Reading an antibody interface on a Microviridae nonstructural protein

An arginine stands on a helix of this target, one turn from a glutamate, placing opposite charges side by side. The target is a nonstructural protein from an unclassified member of the Microviridae, possibly a single domain of it, and the binder is an antibody Fv. All structures and changes in binding described here are computed, and none has been measured.

The target sequence is MHRKRVTMIQKMFSIYDQKSGTFHVPFFKPTHGEAERDFRSAVNDPKSTLNQYPDDFDLYYLGEYDSNVGKFAPLDSPNHCLKAVQCVNPKPLQN

The starting antibody is VH: EVQLVESGGDLVKPGGSLKLSCAASRFTFSKYYMSWVRQTPDKRLEWVATILNKRNKKYYPDSVKGRFTISRDNAKNTLYLQMSSLRSEDTAMYYCARLYEWLMEYWGQGTSVTVSS VL: DVVMTQTPLSLPVSLGDQASISCRSSQSLQYLSGNNYLHWYLQKPGQSPKVLMYKGKPFDSGVSDRFSGSGSGTDFTLKISRVEAEDLGVYFCSQSYDLTITFGAGTKLELK

The two are predicted to dock like this:
């Protein structure tokens, strides 16, 4: 029985800031789901700029990184993932 | 429990104007996105407007854009819908809704608007 | 606009039956994460709508485990494993993709 080698593929993401017209320093996650979860957490952190100006920020997928060979595979253009304004979910008032 | 109470529904003629109110209580109103949604006589639901918890950002479908204005007064815990250039197709039960990530989590009881000659 | 098409418009059942409601969207509601921005509401007679399902899953612990959602992309199904009297009413599917919200026409679940 042949075992296939497991390759560690990382997905590369960045947050686009409409006011600056630039992308933040990229970050890596194994899956889109993990990137979305972390983006949601940042959007709902009261101290974050994403919480204060959610209509200015978007999550983008930029490509992949193959850790076995040290090689980036960028997309032809960034793929839109999620708008920060979609993710706001303030805590309910306790009564 | 969350409480949303709409008021201001009336019978108006085509071309007329009307302002609806929604009194919110039992939650921190200023922290939530709010929407208006209407239910027409055939029971179809239609999203009408969304306002973020900051008053400078509002969203509308094309069907009401330019005719309806959503607004809020966080000090009074009140949501508003100013309707103008009313048409017969605007006849509906109008609901106020509190949002969770653009899901209409809680709905009020509704206020009835009839646009008829 | 994203058009949401529900079938059937009327679904007569007996208590204890399994029920299945279809919802189709005119474009994909699926994001790259695999999440589908498709929701379900139930409007019981004489009441305003209440949220039932968020992104295809029960919104909270108050939603009976008899409800399940399935599907992805453009085709979605809500199933009720054993219909009870409290389940009767009109079911609406809804999308919240890309800062717009549209609804299906509704499916009336009613006794035969």
């Amino acid at each position: 029985m042949h075992r296939k080698r497991v390759t560690m593929i990382q997905k590369m993401f960045s947050i686009y800031d409409q006011k600056s017209g630039t992308f933040h320093v990229p970050f890596f996650k194994p899956t889109h789901g993990e990137a979305e979860r972390d983006f949601r957490s940042a959007v709902n952190d009261p101290k974050s700029t994403l919480n204060q100006y959610p209509d200015d920020f978007d999550l983008y997928y930029l490509g992949e990184y193959d850790s076995n060979v040290g090689k980036f595979a960028p997309l032809d253009s960034p793929n839109h993932c999620l708008k920060a304004v979609q993710c706001v979910n303030p805590k309910p008032l306790q009564n | 429990e969350v409480q949303l109470v709409e008021s201001g529904g009336d019978l108006v003629k085509p071309g007329g104007s009307l302002k609806l109110s929604c009194a919110a209580s039992r939650f921190t109103f200023s922290k939530y996105y709010m929407s208006w949604v209407r239910q027409t006589p055939d029971k179809r639901l239609e999203w009408v407007a969304t306002i973020l918890n900051k008053r400078n950002k509002k969203y509308y479908p094309d069907s009401v854009k330019g005719r309806f204005t959503i607004s809020r007064d966080n000090a009074k815990n009140t949501l508003y819908l100013q309707m103008s250039s009313l048409r017969s197709e605007d006849t509906a039960m109008y609901y106020c809704a509190r949002l969770y990530e653009w899901l209409m989590e809680y709905w009020g009881q509704g206020t009835s608007v009839t646009v008829s000659s | 606009d994203v058009v949401m098409t529900q079938t059937p418009l009327s679904l007569p059942v007996s208590l204890g039956d399994q029920a299945s409601i279809s919802c189709r969207s005119s474009q994909s509601l699926q994001y790259l994460s695999g999440n589908n921005y498709l929701h379900w509401y139930l409007q019981k007679p004489g009441q305003s709508p209440k949220v039932l399902m968020y992104k295809g899953k029960p919104f909270d612990s108050g939603v009976s485990d008899r409800f399940s959602g399935s599907g992805s992309g453009t085709d979605f199904t809500l199933k009720i494993s054993r219909v009870e009297a409290e389940d009767l009413g009109v079911y609406f599917c809804s999308q919240s993709y890309d800062l717009t919200i549209t609804f299906g026409a509704g499916t009336k679940l009613e006794l035969k």

Numbering runs sequentially along each chain, and residues without a heavy-chain or light-chain label belong to the target. That arginine, Arg40, begins in a salt bridge with heavy-chain Glu101, while light-chain CDR-L1 meets the glutamate, Glu36. Each design is compared with the parent sequence, meaning the best one so far.

What do heavy-chain Y32F and W102Y together do to binding? They are predicted to impair it severely. In the parent sequence, heavy-chain Tyr32 in CDR-H1 rests on Pro90, while heavy-chain Trp102 in CDR-H3 lies against Gln86 and hydrogen-bonds to the Val85 backbone. Both positions stay aromatic, yet no reliable bound arrangement emerges, and the blame cannot be divided between the swaps.

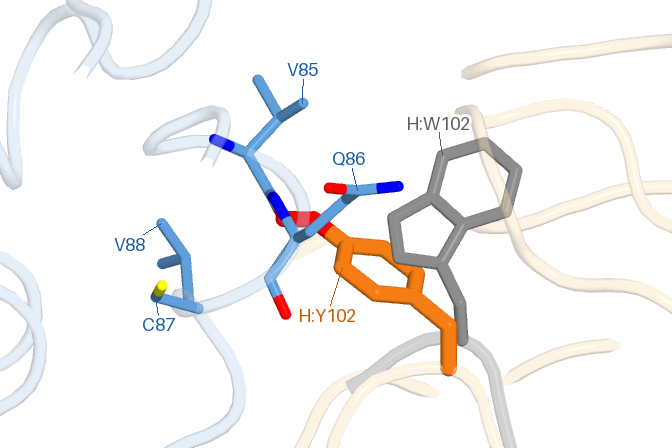
Heavy-chain W102Y is shown beside Val85, Gln86, Cys87 and Val88, with the old side chain gray, the new one orange and the target's residues blue. Dashes in these pictures mark polar contacts in a single prediction; some don't hold up in repeat predictions, and the text doesn't count them.

What verdict would you give heavy-chain K31F? Neutral, since predicted binding is about flat. Lysine and phenylalanine both lean on Pro90 from this CDR-H1 position, suggesting that a lysine's hydrocarbon stem serves as well as a ring. The parent sequence stays.

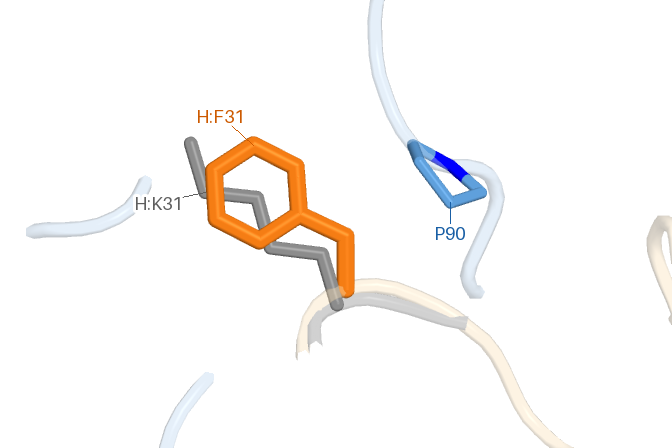
Heavy-chain K31F is shown with Pro90.

Could heavy-chain Y33H with light-chain S33G cost the binder some grip? Yes, the predicted grip loosens drastically, leaving no dependable model of the complex. Heavy-chain Tyr33 in CDR-H1 covers Val85 and Val88, and light-chain Ser33 in CDR-L1 touches His32 and hydrogen-bonds to Glu36. Histidine is a more polar partner for valines and glycine has no hydroxyl, so either swap could be responsible.

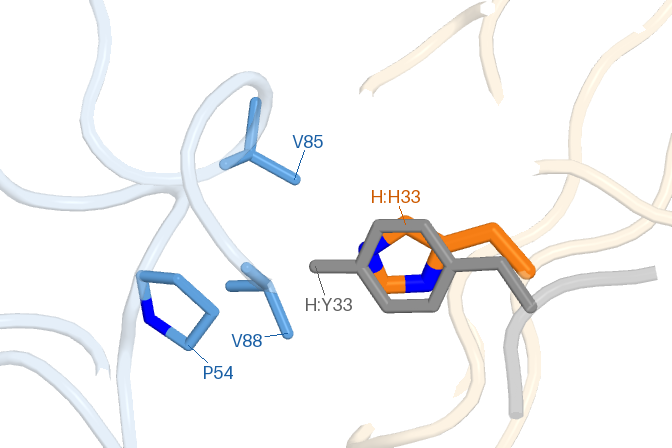
Heavy-chain Y33H is shown with Pro54, Val85 and Val88.

How would heavy-chain Y33F change engagement with the target? It strengthens the computed engagement. The ring still covers Val85 and Val88, and shedding the hydroxyl probably suits these nonpolar neighbours. Heavy-chain Leu52 gains contact with Asp55, and heavy-chain Glu101 settles against Arg40. Heavy-chain Trp102 trades its hydrogen bond and Gln86 contact for packing against Val85, and light-chain Asp98 loses a salt bridge to Lys83. This design becomes the parent sequence.

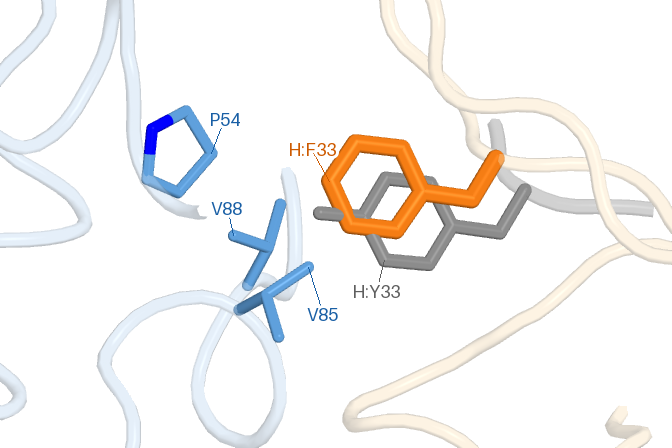
Heavy-chain Y33F is shown with Pro54, Val85 and Val88.

Does heavy-chain F33Y with light-chain L32S improve binding? No, predicted binding is far worse, and the antibody finds no convincing placement. The first swap merely restores the starting tyrosine over the valines, so suspicion falls on the second. Light-chain Leu32 in CDR-L1 sits against His32, and a small, polar serine probably cannot fill that space.

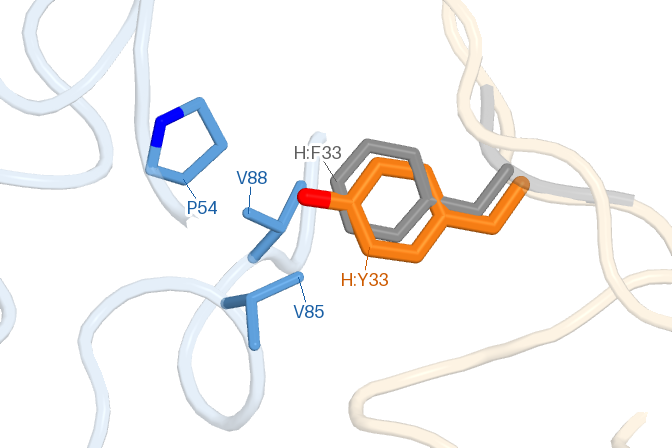
Heavy-chain F33Y is shown with Pro54, Val85 and Val88.

Would the light-chain L32I design outcompete the parent sequence? No, it is predicted to lose. Isoleucine keeps the His32 contact and adds Cys81, and heavy-chain Trp102 recovers its earlier contacts. However, light-chain Ser33 stops packing against Glu36, light-chain Tyr37 loses a hydrogen bond to it, and light-chain Leu99 leaves Gln86. Branching close to the backbone may nudge CDR-L1 out of position.

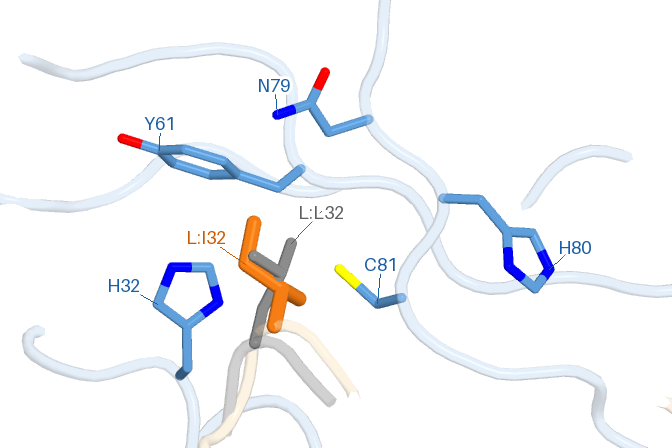
Light-chain L32I is shown with His32, Tyr61, Asn79, His80 and Cys81.

What do heavy-chain F33A and light-chain S33Q do to binding? They greatly impair it in the prediction, which yields no trustworthy complex. Alanine removes the ring covering Val85 and Val88, while glutamine puts a longer side chain where serine fits against His32 and Glu36. A gap at one site or crowding at the other could explain the result.

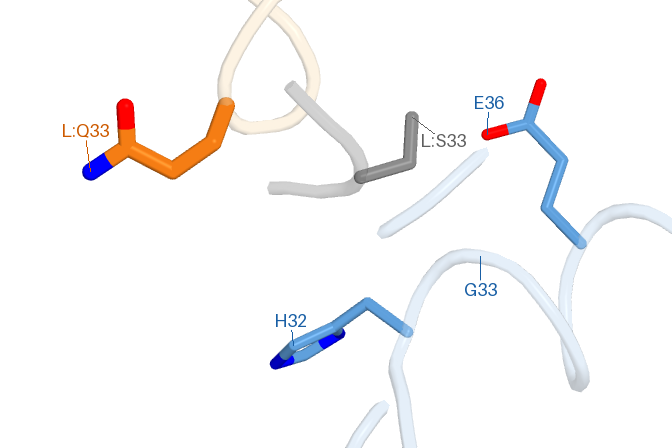
Light-chain S33Q is laid onto the earlier design's pose beside His32, Gly33 and Glu36.

What verdict would you give heavy-chain Y59I with heavy-chain Y100P? Very unfavourable, with predicted binding falling steeply and the placement left uncertain. Heavy-chain Tyr59 in CDR-H2 only grazes Asp55 and Val85, whereas heavy-chain Tyr100 in CDR-H3 rests on Asn89. Proline removes that ring and constrains the backbone next to heavy-chain Glu101, a plausible cause, although neither swap is tested alone.

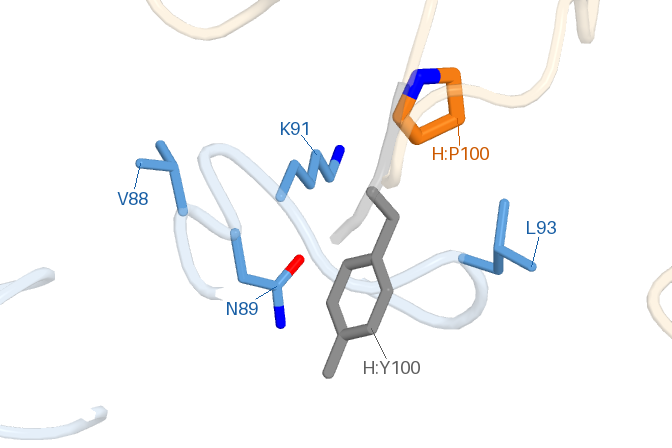
Heavy-chain Y100P is shown with Val88, Asn89, Lys91 and Leu93.

Could heavy-chain Y32N cost the binder some grip? Yes, the modelled grip loosens a great deal. In the current parent sequence, the tyrosine both lies against Pro90 and hydrogen-bonds to its backbone. Asparagine still touches the proline but loses the bond, and heavy-chain Lys31 slips off Pro90 too. Being polar is apparently insufficient without tyrosine's reach and broad face.

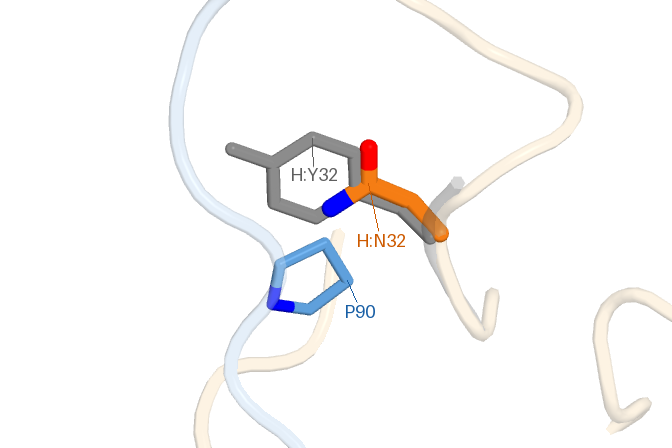
Heavy-chain Y32N is shown with Pro90.

How would heavy-chain Y32I with light-chain S33Q change engagement? The pair sharply weakens predicted engagement, and no credible bound structure results. Isoleucine cannot reproduce tyrosine's hydrogen bond to the Pro90 backbone, and glutamine again replaces the compact serine at Glu36. Either change may be enough to do the damage.

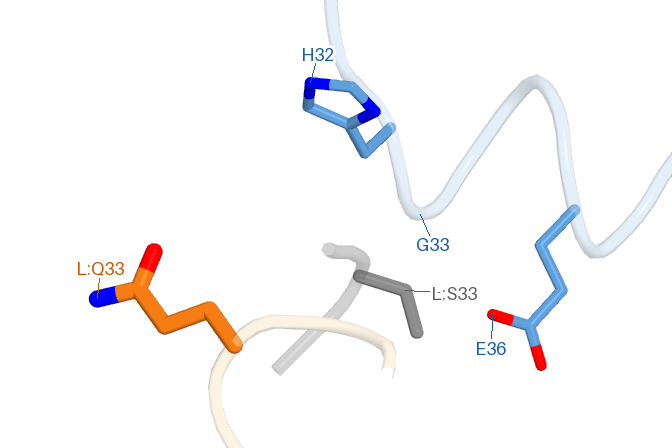
Light-chain S33Q is superimposed on the earlier design's pose with His32, Gly33 and Glu36.

Does heavy-chain L52F with light-chain D98N improve binding? No, it makes computed binding much worse, with no settled position on the target. Heavy-chain Leu52 in CDR-H2 fits against Asp55 and Val85, where a rigid ring may be too bulky. Light-chain Asp98 in CDR-L3 only brushes Lys83 and Gln86, but its charge could still attract the lysine. The two effects cannot be separated.

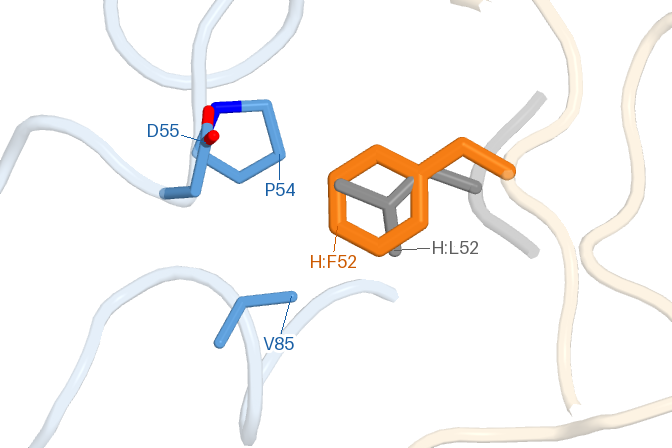
Heavy-chain L52F is shown with Pro54, Asp55 and Val85.

Would a design with light-chain Y31R and D60N outcompete the parent sequence? Yes, it is predicted to. Like the tyrosine it replaces in CDR-L1, arginine touches Leu82 and hydrogen-bonds to Gln86, but it exchanges packing against Cys81 for a hydrogen bond to that residue's backbone. Its long, flexible donor seems suited to this strand. Light-chain position 60 in CDR-L2 has no lasting target contact before or after, though the change in charge may matter.

Elsewhere, heavy-chain Lys54 gains a hydrogen bond to Asn51, and heavy-chain Trp102 regains its Val85 backbone bond and Gln86 contact. The swaps share the credit, and both enter the parent sequence.

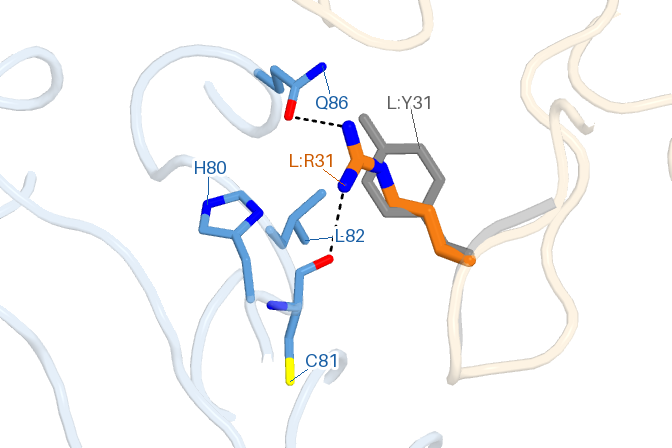
Light-chain Y31R is shown with His80, Cys81, Leu82 and Gln86.

What does heavy-chain K57E do to binding? It is expected to impair it severely, and the complex can no longer be modelled with confidence. This CDR-H2 lysine only skims Asp55, but Asp56 is next door. Reversing the charge probably turns attraction to this acidic patch into repulsion, which needs no close contact.

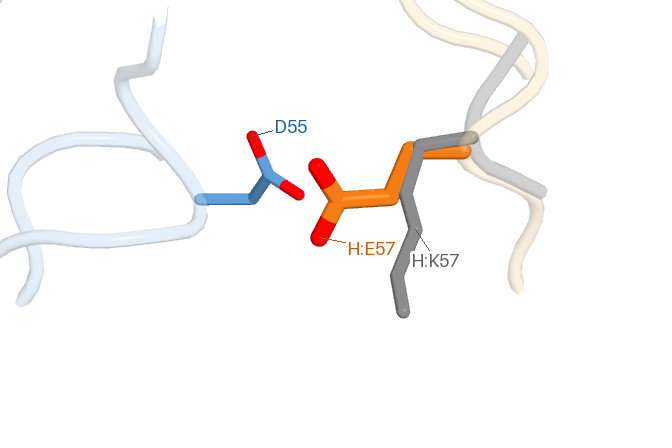
Heavy-chain K57E is laid onto the earlier design's pose beside Asp55.

What verdict would you give heavy-chain R98T with heavy-chain E105D? Very favourable, as predicted binding rises greatly. Neither original residue, at opposite ends of CDR-H3, holds a steady contact with the target. Now the threonine meets Leu93, while the aspartate rests against Pro92 and hydrogen-bonds to the backbone of Leu93 and Gln94. Heavy-chain Val2 and Phe27 also close around Leu93, and heavy-chain Tyr32 bonds to the Lys91 backbone.

The shorter side chains seem to make room for the target's C-terminal tail, though their separate contributions are unknown. Heavy-chain Lys31 leaves Pro90, heavy-chain Trp102 loses its Val85 bond, and light-chain Leu99 leaves Val85. Both swaps are carried forward.

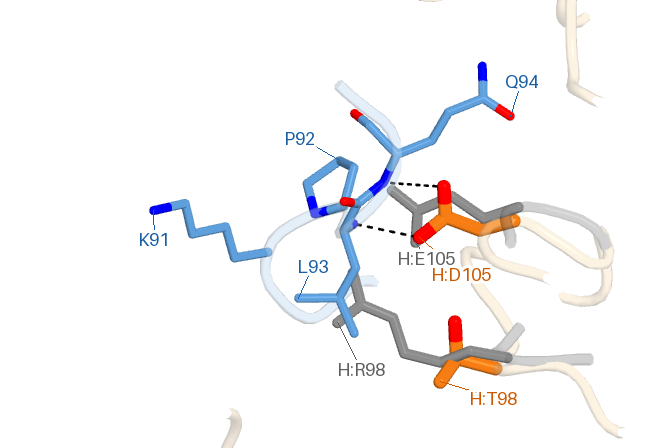
Heavy-chain E105D and R98T are shown with Lys91, Pro92, Leu93 and Gln94.

Could heavy-chain F27P with light-chain S33M cost the binder some grip? Yes, the predicted grip becomes much looser. Proline in CDR-H1 gives up the phenylalanine's contact with Leu93, heavy-chain Val2 loses that leucine too, and heavy-chain Tyr100 leaves Pro92. Methionine lies against Gly33 and Glu36 but lacks serine's hydrogen bond and His32 contact. New contacts, including a light-chain Tyr37 bond to Arg40, evidently fail to offset the disturbance at these two sites.

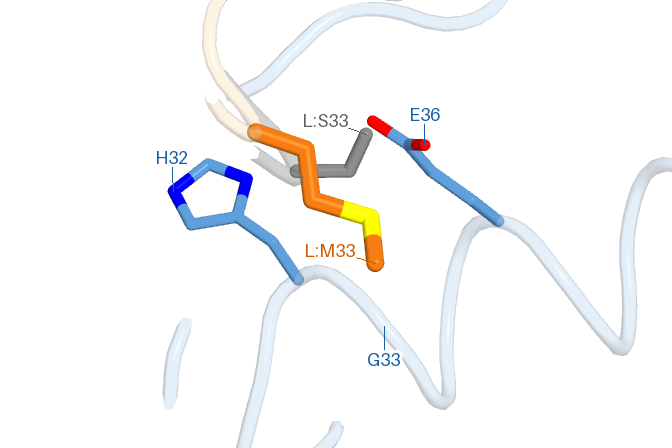
Light-chain S33M is shown with His32, Gly33 and Glu36.

How would light-chain S33L and N35V change engagement? They weaken it in the model. Both original CDR-L1 residues hydrogen-bond to Glu36. Leucine touches His32, Gly33 and Glu36 without bonding, and valine makes no lasting contact. The carboxylate is probably left short of donors. Light-chain Arg31 also loses contact with Leu82, light-chain Leu32 with Tyr61, and heavy-chain Glu101 no longer packs against Arg40.

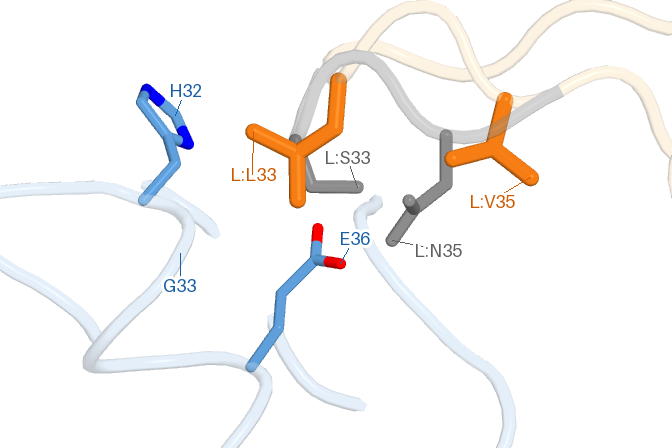
Light-chain S33L and N35V are shown with His32, Gly33 and Glu36.

Does heavy-chain Y32E improve binding? No, predicted binding is far worse. The tyrosine now spans Pro90 and Leu93 and bonds to the Lys91 backbone, whereas glutamate hardly reaches Pro90. Heavy-chain Val2, Phe27 and Thr98 all lose Leu93, and a new light-chain Tyr37 bond to Arg40 does not compensate. As with asparagine, losing the large ring appears to unsettle the neighbouring contacts.

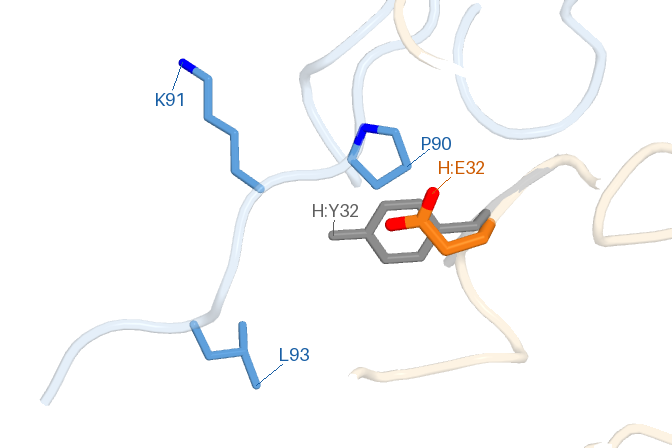
Heavy-chain Y32E is shown with Pro90, Lys91 and Leu93.

Would the light-chain L32R design outcompete the parent sequence? Plausibly not, as they look evenly matched in the prediction. Arginine keeps the His32 contact but drops Tyr61. Heavy-chain Trp102 and light-chain Arg31 lose their hold on Gln86, and light-chain Asn60 loses a hydrogen bond it has by now formed with the Asn95 backbone. The contacts do not explain why this costs so little, though arginine's long stem may stand in for leucine. The parent sequence stays.

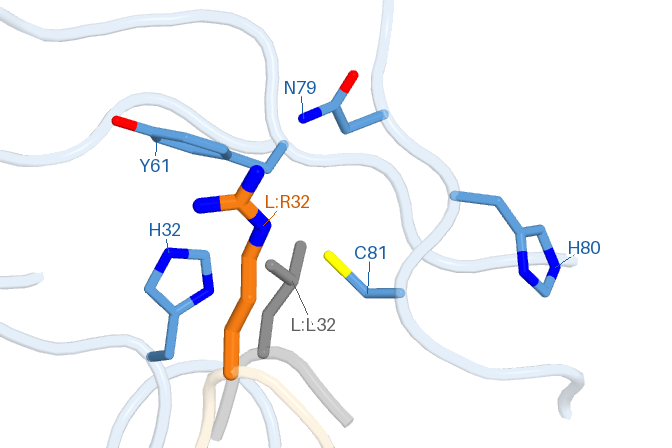
Light-chain L32R is shown with His32, Tyr61, Asn79, His80 and Cys81.

The best design overall carries heavy-chain Y33F, R98T and E105D with light-chain Y31R and D60N. It is predicted to bind far better than the starting antibody, and its interface is modelled with confidence.

Its sequence is VH: EVQLVESGGDLVKPGGSLKLSCAASRFTFSKYFMSWVRQTPDKRLEWVATILNKRNKKYYPDSVKGRFTISRDNAKNTLYLQMSSLRSEDTAMYYCATLYEWLMDYWGQGTSVTVSS VL: DVVMTQTPLSLPVSLGDQASISCRSSQSLQRLSGNNYLHWYLQKPGQSPKVLMYKGKPFNSGVSDRFSGSGSGTDFTLKISRVEAEDLGVYFCSQSYDLTITFGAGTKLELK

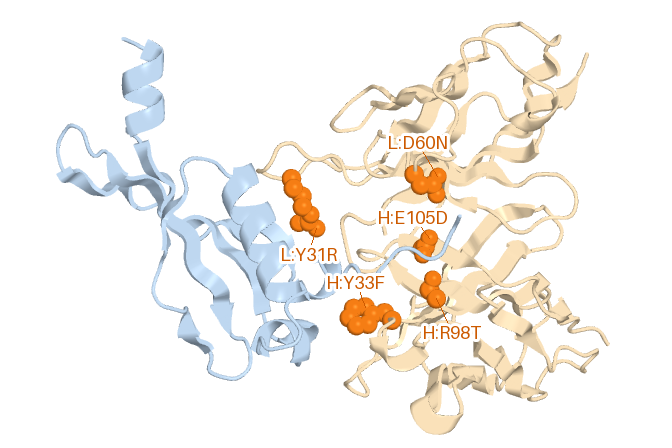
The whole final complex is shown with the target pale blue, the binder pale orange and the side chains that differ from the start as orange spheres.

What does this target want from a binder? The predictions favor a cradle for the tail from Pro90 to Gln94. That means tyrosine at heavy-chain 32, nonpolar surfaces from heavy-chain Val2 and Phe27 around Leu93, and the shorter pair Thr98 and Asp105 in the heavy chain. Over Val85 and Val88, they favor phenylalanine at heavy-chain 33. The best model also keeps heavy-chain Glu101 paired with Arg40, heavy-chain Tyr100 against Asn89 and Pro92, and heavy-chain Trp102 against Val85 and Gln86.

On the light chain, the predictions favor small hydrogen-bond donors at 33 and 35 for Glu36, leucine or arginine at 32 against His32, and arginine at 31 reaching Cys81 and Gln86, adopted together with asparagine at 60. They argue against negative charge at heavy-chain 57 near Asp55, asparagine or glutamate at heavy-chain 32, and isoleucine or serine at light-chain 32. Less certainly, because these swaps come in pairs, they discourage prolines in the contacting loops and trading the donors around Glu36 for nonpolar bulk.